# An antibody Fv against an archaeal ArsR family regulator

The target was an ArsR family transcriptional regulator from Archaea: MESHEDIHVQITELKKDIEEIKRHVVTDVHQVQHIPAQPTSFDIGTCADLFKALANEERLKLLVVLESDDLYFSQLVEATTLDHSPLRFHLTVLRDVGLISQERFRGKYGITDLGKRALEMASYFYNVMYPEKE

Starting Fv, with heavy (HC) and light (LC) chains each numbered sequentially: VH: EVQLVESGGGLVQPDGSLRLSCAVSGYSLGSLILINWIRQTPGKGLEWVASVFTGIAEHYNPSVKGRITISRDGSKNTFYLQMNSLRAEDTAVYYCAKSSVIDDLPLPDVWGQGTLVTVSS VL: DIQLTQSPSSLSASVGDRVTITCRASKSVNDGYDDLLNWYQQKPGRAPKLLIYAASSLHSGVPSRFSGSGSGTDFTLTISSLQPEDFATYYCQQSYKRPYTFGQGTKVEIK

Predicted starting complex, target first:
């Protein structure tokens, strides 16, 4: 069982995530009401969830680390500047959207195929937005 | 079998510099390894100084941050502890220790024999 | 920082005695799964040797007369029947939060 501090941090972050989702749902409902319903080329809600999971420096670093090696939780503590509680929160966020997986209870974490593609797209997005000069 | 040998200790003047080496044998280049530097003085006992998880992260005790850095020759199984602006309180036996994963925990279970650093007063 | 205080600082005992050493942490070292408290043995002129990890788990090759117990902030190392080779200094160490810290040591002397 996680500590009281871990649970409180997770609840706070989950509440923040829920509020973000609510805003995106309201936006989508307004668009549907003003525009005839048509299929989009992608699921806007799912895409927003992926961007939300990627929009954090620590979670991007975790994906980079796990792209190279599958690691236990305690090895990830040694691989990052995060303490146990924040690390668990970020791993949960990444796992919940399918960017990482864990082989078993207390097993190694690893990046998924979705996680690899997400990291590649983040790199591509950065290079498009900040192209080399000269 | 993994073995570690520290070297580079000796007598150094205050404000001087010294580079310690930790030669690792029985370990494949390119594999992940977690190396700790731990020092021991009669007055303060054992003190964790720094660690490196190869290619990933480095951590330092705040008591030495800014004066001590870890480095590695990427082509060799040798880890370095660069010590600058040395003070009398840095006098200690310096150990390097490799952590192995035991029951999902990285534990320093292989130690070198230590190298003595003396900062003259 | 998490401070570890060992008691006693030293003790004298005879071969065959039961020896108990305590370690108190200034803050809990439990991460929700394990108590990240380790015990080391160090003989003069030698590096420390891992004995117990996660409060109570015996490291490979360590004699079964060594045991660890406790949780949260209060931990105990026990040697059930002291042997001549157990003359050493014993340290507790927490690996829960950086900077990782050691107790001040307990010297065990054979009478």
């Amino acid at each position: 069982m996680e500590s009281h501090e871990d649970i409180h941090v997770q609840i706070t972050e989950l509440k923040k995530d829920i509020e973000e989702i609510k805003r995106h749902v309201v936006t989508d409902v307004h668009q549907v009401q003003h525009i005839p319903a048509q299929p989009t080329s992608f699921d806007i809600g799912t895409c927003a969830d992926l961007f939300k999971a990627l929009a954090n420096e620590e979670r991007l670093k975790l994906l980079v680390v796990l792209e190279s090696d599958d690691l236990y939780f305690s090895q990830l503590v040694e691989a990052t500047t995060l303490d146990h509680s924040p690390l668990r929160f970020h791993l949960t966020v990444l796992r919940d959207v399918g960017l990482i997986s864990q082989e078993r209870f207390r097993g190694k974490y690893g990046i998924t195929d979705l996680g690899k593609r997400a990291l590649e797209m983040a790199s591509y997005f950065y290079n498009v937005m900040y192209p080399e000069k000269e | 079998e993994v073995q570690l040998v520290e070297s580079g200790g000796g007598l150094v003047q205050p404000d001087g510099s010294l580079r310690l080496s930790c030669a690792v044998s029985g370990y494949s280049l390119g594999s992940l390894i977690l190396i700790n530097w731990i020092r021991q003085t009669p007055g303060k006992g054992l003190e964790w100084v720094a660690s490196v998880f190869t290619g990933i992260a480095e951590h330092y005790n705040p008591s030495v941050k800014g004066r001590i850095t870890i480095s590695r020759d990427g082509s060799k199984n040798t880890f370095y502890l660069q010590m600058n602006s040395l003070r009398a309180e840095d006098t200690a036996v310096y150990y390097c220790a490799k952590s192995s994963v035991i029951d999902d925990l990285p534990l320093p279970d292989v130690w070198g024999q230590g190298t003595l650093v003396t900062v003259s007063s | 920082d998490i401070q570890l205080t060992q008691s006693p600082s030293s003790l004298s005992a005879s071969v065959g005695d039961r020896v108990t050493i305590t370690c108190r942490a200034s803050k809990s070292v439990n991460d929700g799964y394990d108590d990240l408290l380790n015990w080391y043995q160090q003989k003069p002129g030698r590096a420390p040797k891992l004995l117990i990890y996660a409060a109570s788990s015996l490291h490979s090759g360590v004699p079964s007369r060594f045991s660890g117990s406790g949780s949260g902030t209060d931990f105990t190392l026990t040697i059930s029947s002291l042997q001549p080779e157990d003359f050493a200094t014993y340290y507790c160490q927490q690996s829960y939060k950086r900077p990782y810290t050691f107790g001040q040591g307990t010297k065990v002397e054979i009478k």

All structures and binding effects described here were predicted by computation, not observed in experiments.

## The CDR3 loops of both chains

The LC Y100D form of the binder was predicted to grip the target far less tightly than the starting design. In CDR-L3, Tyr100 had packed against target Glu78 and hydrogen-bonded to it. With aspartate, no reliable binding pose emerged, plausibly because the ring was gone and a negative charge now faced another. The starting design remained the running best.

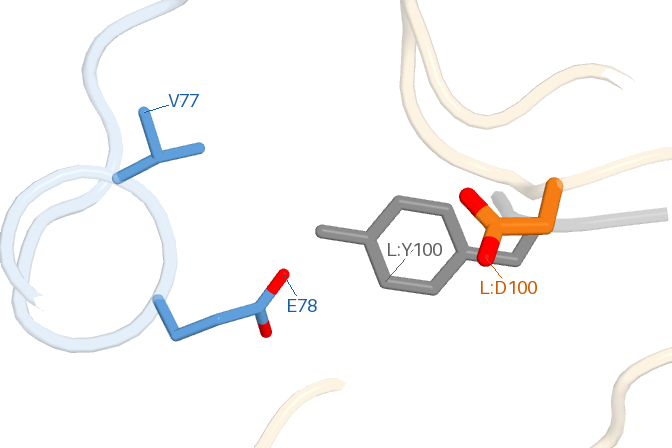
LC Y100D near target Val77 and Glu78, with the old side chain in gray, the new one in orange and target residues in blue. In every panel, a dashed line is a polar contact in that particular model; the text goes by what most predictions agree on, which may be fewer bonds.

For this binder, HC D104E was roughly binding-neutral in the model and was not kept. Like Asp104, the longer glutamate in CDR-H3 lay against target Tyr72 and made a backbone hydrogen bond to Ser74, but it also formed a salt bridge with target Arg104. Elsewhere, LC Tyr33 gained a hydrogen bond to target Arg88, while LC Arg98 lost its salt bridge with Glu78. These changes may have offset one another.

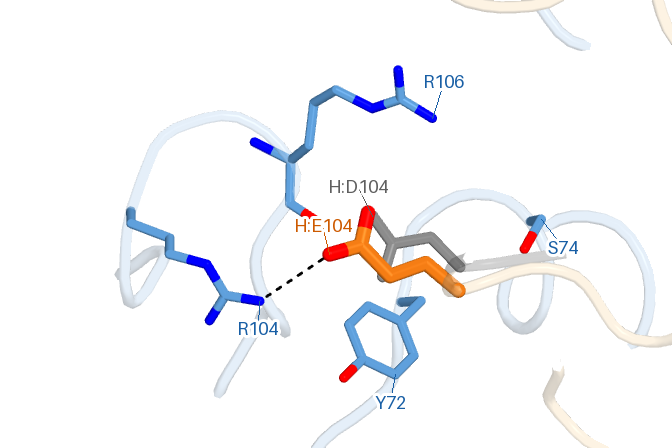
HC D104E with target Tyr72, Ser74, Arg104 and Arg106.

Predicted engagement of the target by the LC R98K variant waned, and arginine stayed. From CDR-L3, Arg98 had hydrogen-bonded to the backbone of target Val77 and Thr80 and formed a salt bridge with Glu78. Lysine retained only the Val77 bond. Its single amino group probably could not serve as many partners at once as the broad guanidinium group of arginine.

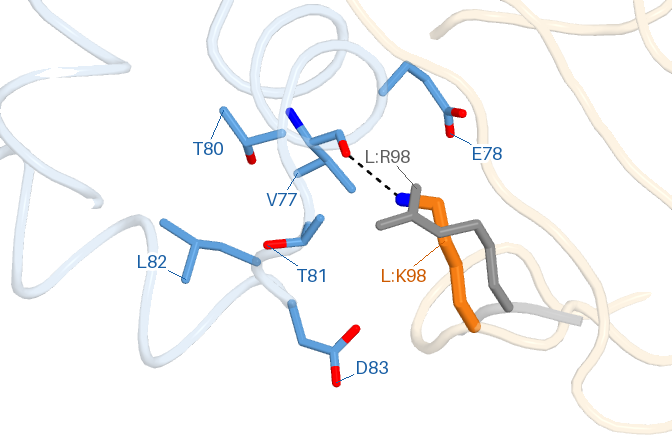
LC R98K beside the target segment from Val77 to Asp83.

## Around target Glu78

Benchmarked against the running best, the HC F53K variant ranked far lower for predicted binding and was dropped. Phe53, in CDR-H2, had rested on Gln75, Glu78 and Ala79 of a target helix. Although lysine might seem a natural partner for Glu78, the variant could not be placed on the target with confidence. This patch apparently called for a broad nonpolar face more than a complementary charge.

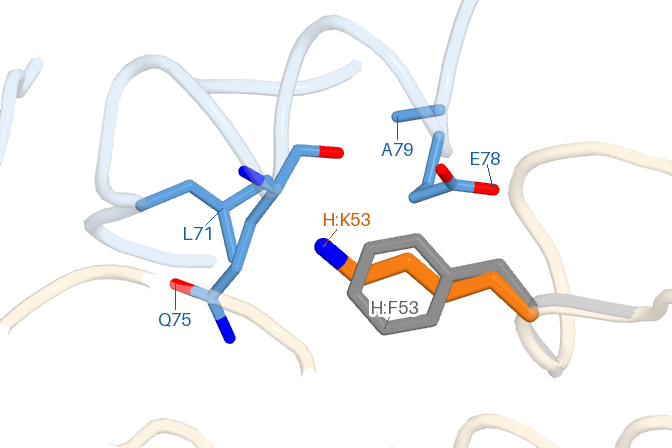
HC F53K overlaid on the earlier design's pose, with target Leu71, Gln75, Glu78 and Ala79.

LC Y100F probably impaired binding severely, according to the model, and was rejected. Phenylalanine preserved the ring of Tyr100 and removed only its hydroxyl, yet no dependable pose was found. This suggested that the hydrogen bond to target Glu78 mattered greatly and that a ring alone could not replace it.

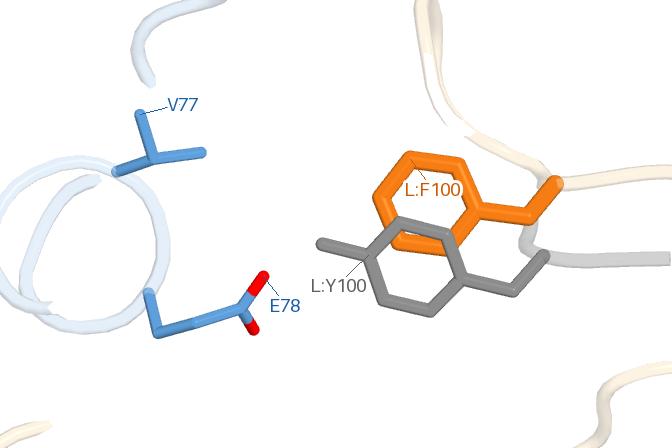
LC Y100F with target Val77 and Glu78.

The LC Y100M form was expected to grip the target less tightly and was also set aside. Flexible and largely nonpolar, methionine made no lasting contact with the target, so both the packing and the hydrogen bond at Glu78 were lost. The contacts did not explain why it fared less badly than phenylalanine.

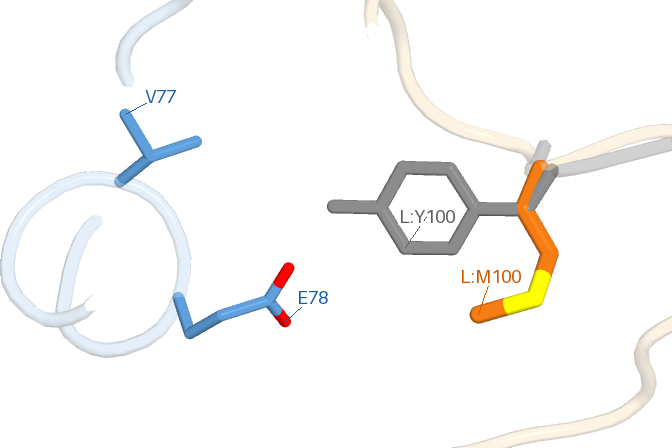
LC Y100M with target Val77 and Glu78.

LC Y100H hindered binding in the prediction. Histidine is aromatic and can donate a hydrogen bond, but it is shorter than tyrosine and only grazed target Glu78. Together, the substitutions at this position implied that it needed both a donor and the reach to deliver it. Tyr100 was retained.

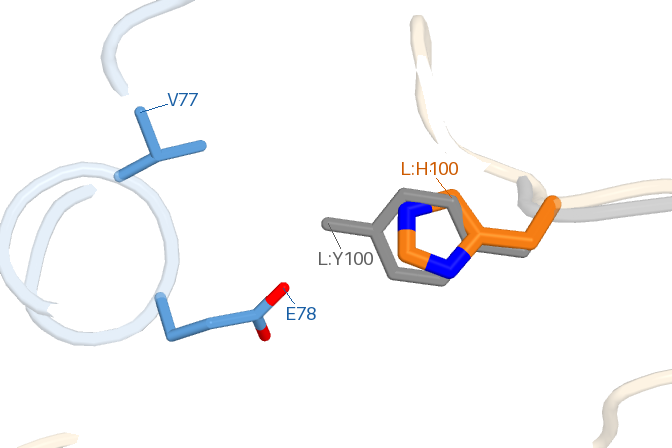
LC Y100H with target Val77 and Glu78.

## CDR-H2 and the CDR3 loops along the target helices

Modelled engagement of the target by the HC I56F variant intensified, making it the new running best. Ile56, in CDR-H2, had touched target Val65 and Ala79. Phenylalanine kept both contacts and extended to Ser68, Asp69 and Leu71. The larger ring probably covered this partly hydrophobic surface more completely.

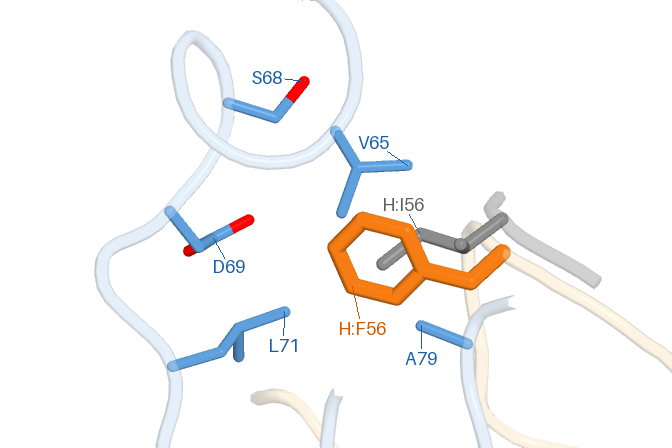
HC I56F with target Val65, Ser68, Asp69, Leu71 and Ala79.

Benchmarked against this running best, which carried HC Phe56, the LC R98K variant ranked about equally for predicted binding and was not adopted. Here Arg98 had a backbone hydrogen bond to target Val77 and a salt bridge with Glu78, and lysine retained only the salt bridge. The earlier, unfavorable lysine variant had lost that bridge, which may explain why the same mutation behaved differently in the two backgrounds.

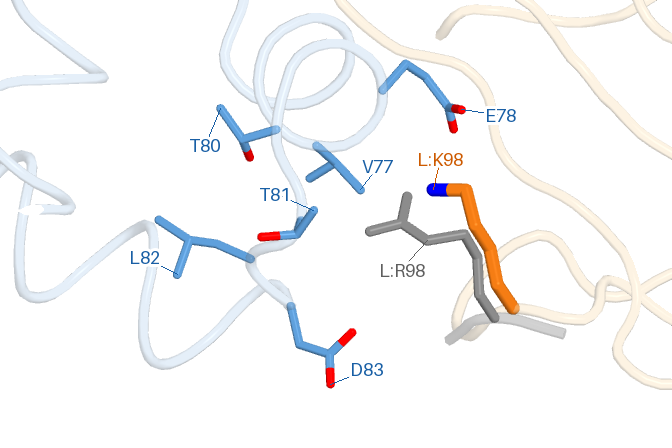
LC R98K in the HC Phe56 background, beside target Val77 to Asp83.

HC P106V probably improved binding, by the model's estimate, and joined I56F in the running best. In CDR-H3, Pro106 had touched only target Ser74. Valine packed against Ser74, Gln75 and Glu78 and added a backbone hydrogen bond to Ser74. Proline lacks an amide hydrogen, so replacing it may have supplied a backbone donor along with a branched side chain that fitted the helix.

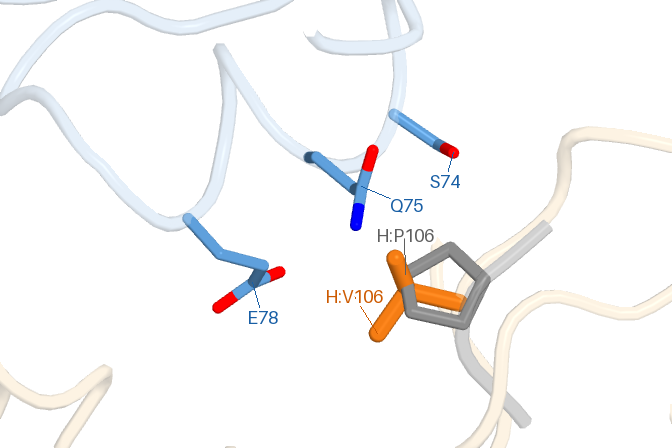
HC P106V with target Ser74, Gln75 and Glu78.

The HC F53L form was computed to grip the target less tightly, so Phe53 stayed. In the running best, its ring spanned target Leu71, Gln75, Glu78 and Ala79, whereas leucine reached only Gln75. Nearby, HC Phe56 lost contact with target Ser68 and HC Ala57 with Ala79, although HC Asp104 gained a hydrogen bond to the backbone of target Phe73. Alongside the lysine result, this suggested that position 53 needed the breadth of a ring as well as hydrophobicity.

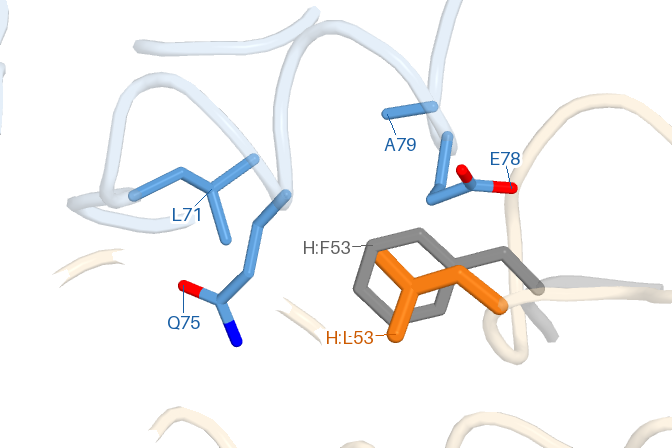
HC F53L with target Leu71, Gln75, Glu78 and Ala79.

HC F56Y was predicted to be about binding-neutral, and phenylalanine was retained. Tyrosine still packed against target Val65, Leu71 and Ala79, but it lost Ser68 and exchanged packing on Asp69 for a hydrogen bond. The ring shared by both residues seemed to be what counted, with the hydroxyl bringing no net benefit.

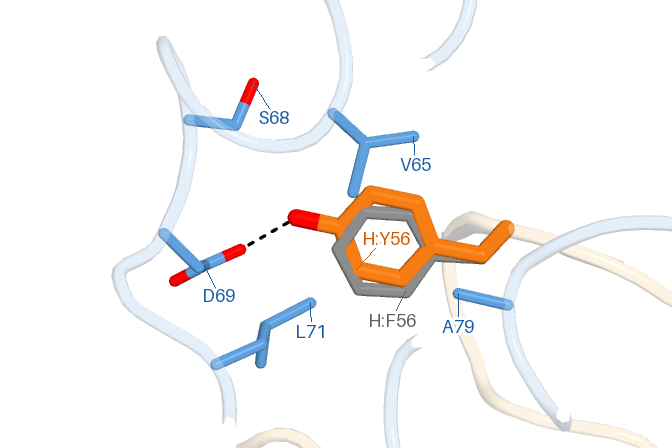
HC F56Y with target Val65, Ser68, Asp69, Leu71 and Ala79.

## The light-chain loops

Computed engagement of the target by the LC Y33W variant persisted essentially unchanged, and the mutation was not carried forward. In CDR-L1, Tyr33 lay against target Arg88 and Phe105, while tryptophan touched only Arg88. Either ring could offer a flat face to the arginine, which may be why the lost Phe105 contact had no evident cost.

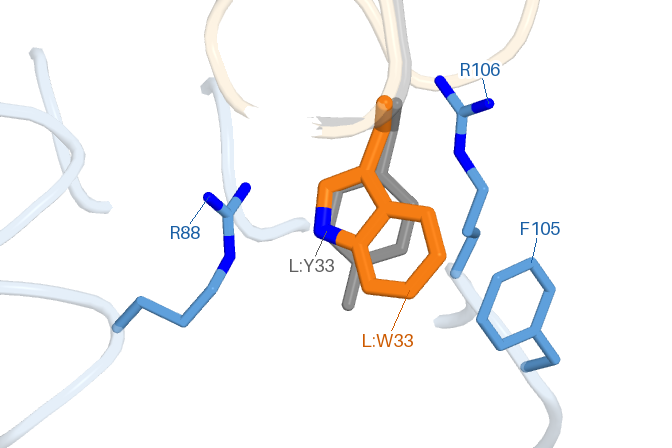
LC Y33W with target Arg88, Phe105 and Arg106.

Against the running best, the LC R98T variant ranked lower for predicted binding and was discarded. In that background, Arg98 hydrogen-bonded to the backbone of target Val77 and Leu82 and paired with Glu78. Short, uncharged threonine held no persistent contact with the target. The position appeared to need a long, positive side chain, a role that lysine had filled in only one of two backgrounds.

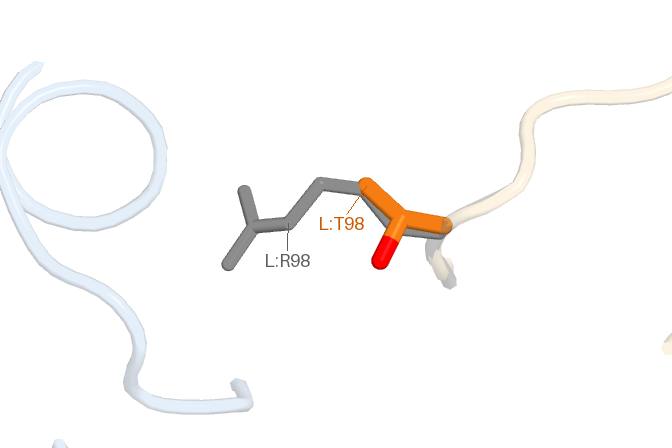
LC R98T, with the old binder overlaid on the new pose and no target residue close enough to be drawn.

## Along CDR-H3

HC V101T probably made little difference to binding, judging by the prediction, and valine stayed. Val101 packed against target Tyr72 and Gln75. Threonine, similar in shape, kept the Tyr72 contact and hydrogen-bonded to Gln75 instead, while HC Val106 lost its contact with Glu78. A small branched residue seemed adequate here, whether polar or not.

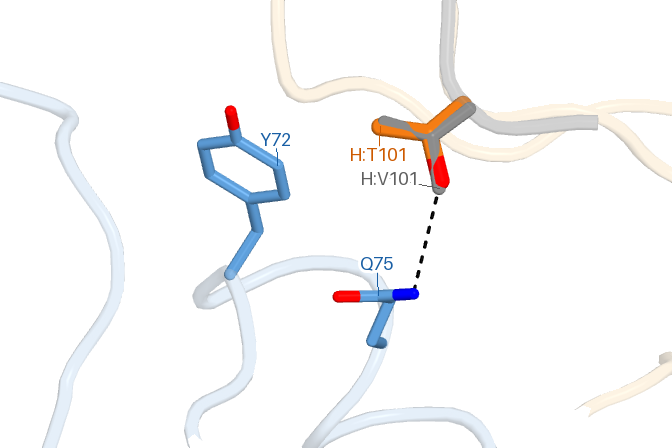
HC V101T with target Tyr72 and Gln75.

The HC P108I form was predicted to grip the target more tightly and became the running best. Neither proline nor isoleucine made a sustained contact with the target, so the contacts did not explain the gain. An indirect effect on the shape or flexibility of CDR-H3 was possible but unproven.

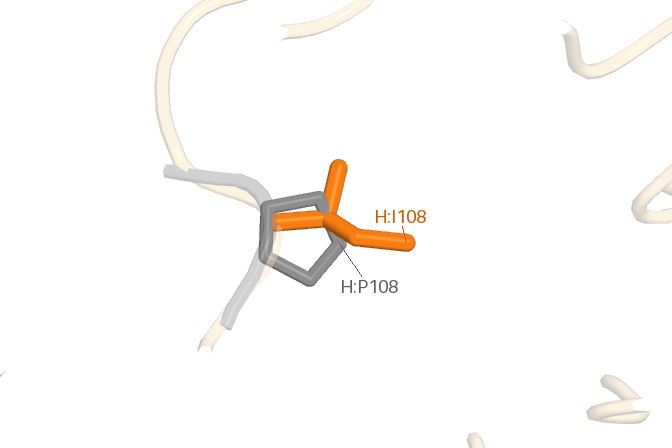
HC P108I, with no target residue close enough to be drawn.

## The complex and the target's preferences

The best design overall carried HC I56F/P106V/P108I and an unchanged light chain. It ranked far above the starting design for predicted binding, and its interface was modelled with confidence.

Final Fv: VH: EVQLVESGGGLVQPDGSLRLSCAVSGYSLGSLILINWIRQTPGKGLEWVASVFTGFAEHYNPSVKGRITISRDGSKNTFYLQMNSLRAEDTAVYYCAKSSVIDDLVLIDVWGQGTLVTVSS VL: DIQLTQSPSSLSASVGDRVTITCRASKSVNDGYDDLLNWYQQKPGRAPKLLIYAASSLHSGVPSRFSGSGSGTDFTLTISSLQPEDFATYYCQQSYKRPYTFGQGTKVEIK

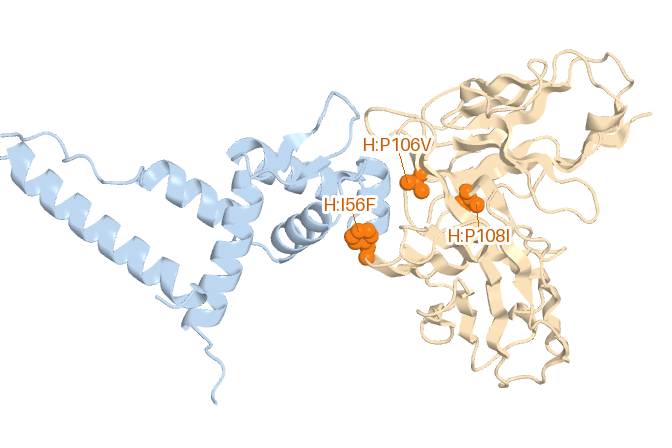
The whole final complex, with the target in pale blue, the binder in pale orange and the side chains that differ from the start as orange spheres.

The predictions favored a binder built around the target helix from Ser74 to Ala79, especially Glu78. That glutamate was best served by tyrosine at LC 100, which supplied packing and a hydrogen bond, and phenylalanine at HC 53, which also covered Gln75 and Ala79. Arginine was the most dependable choice at LC 98, where its bond to the target's Val77 backbone persisted even as its other contacts varied.

The model also favored an aromatic ring at HC 56 over target Val65, Leu71 and Ala79, valine at HC 106 against Ser74, and isoleucine at HC 108 outside the contact surface. It accepted valine or threonine at HC 101, either acidic residue at HC 104, and tyrosine or tryptophan at LC 33. LC Asp31 and Asp34 paired with target Arg88 and Arg106, and LC Leu36 and Tyr96 lay against His84, but these positions were not varied.

The changes to avoid, by these predictions, were replacing LC Tyr100 even with a close relative, putting a charged or smaller aliphatic side chain at HC 53, and using a short, neutral residue at LC 98. Extra side-chain hydrogen bonds or salt bridges brought no net predicted gain when other contacts were lost in exchange.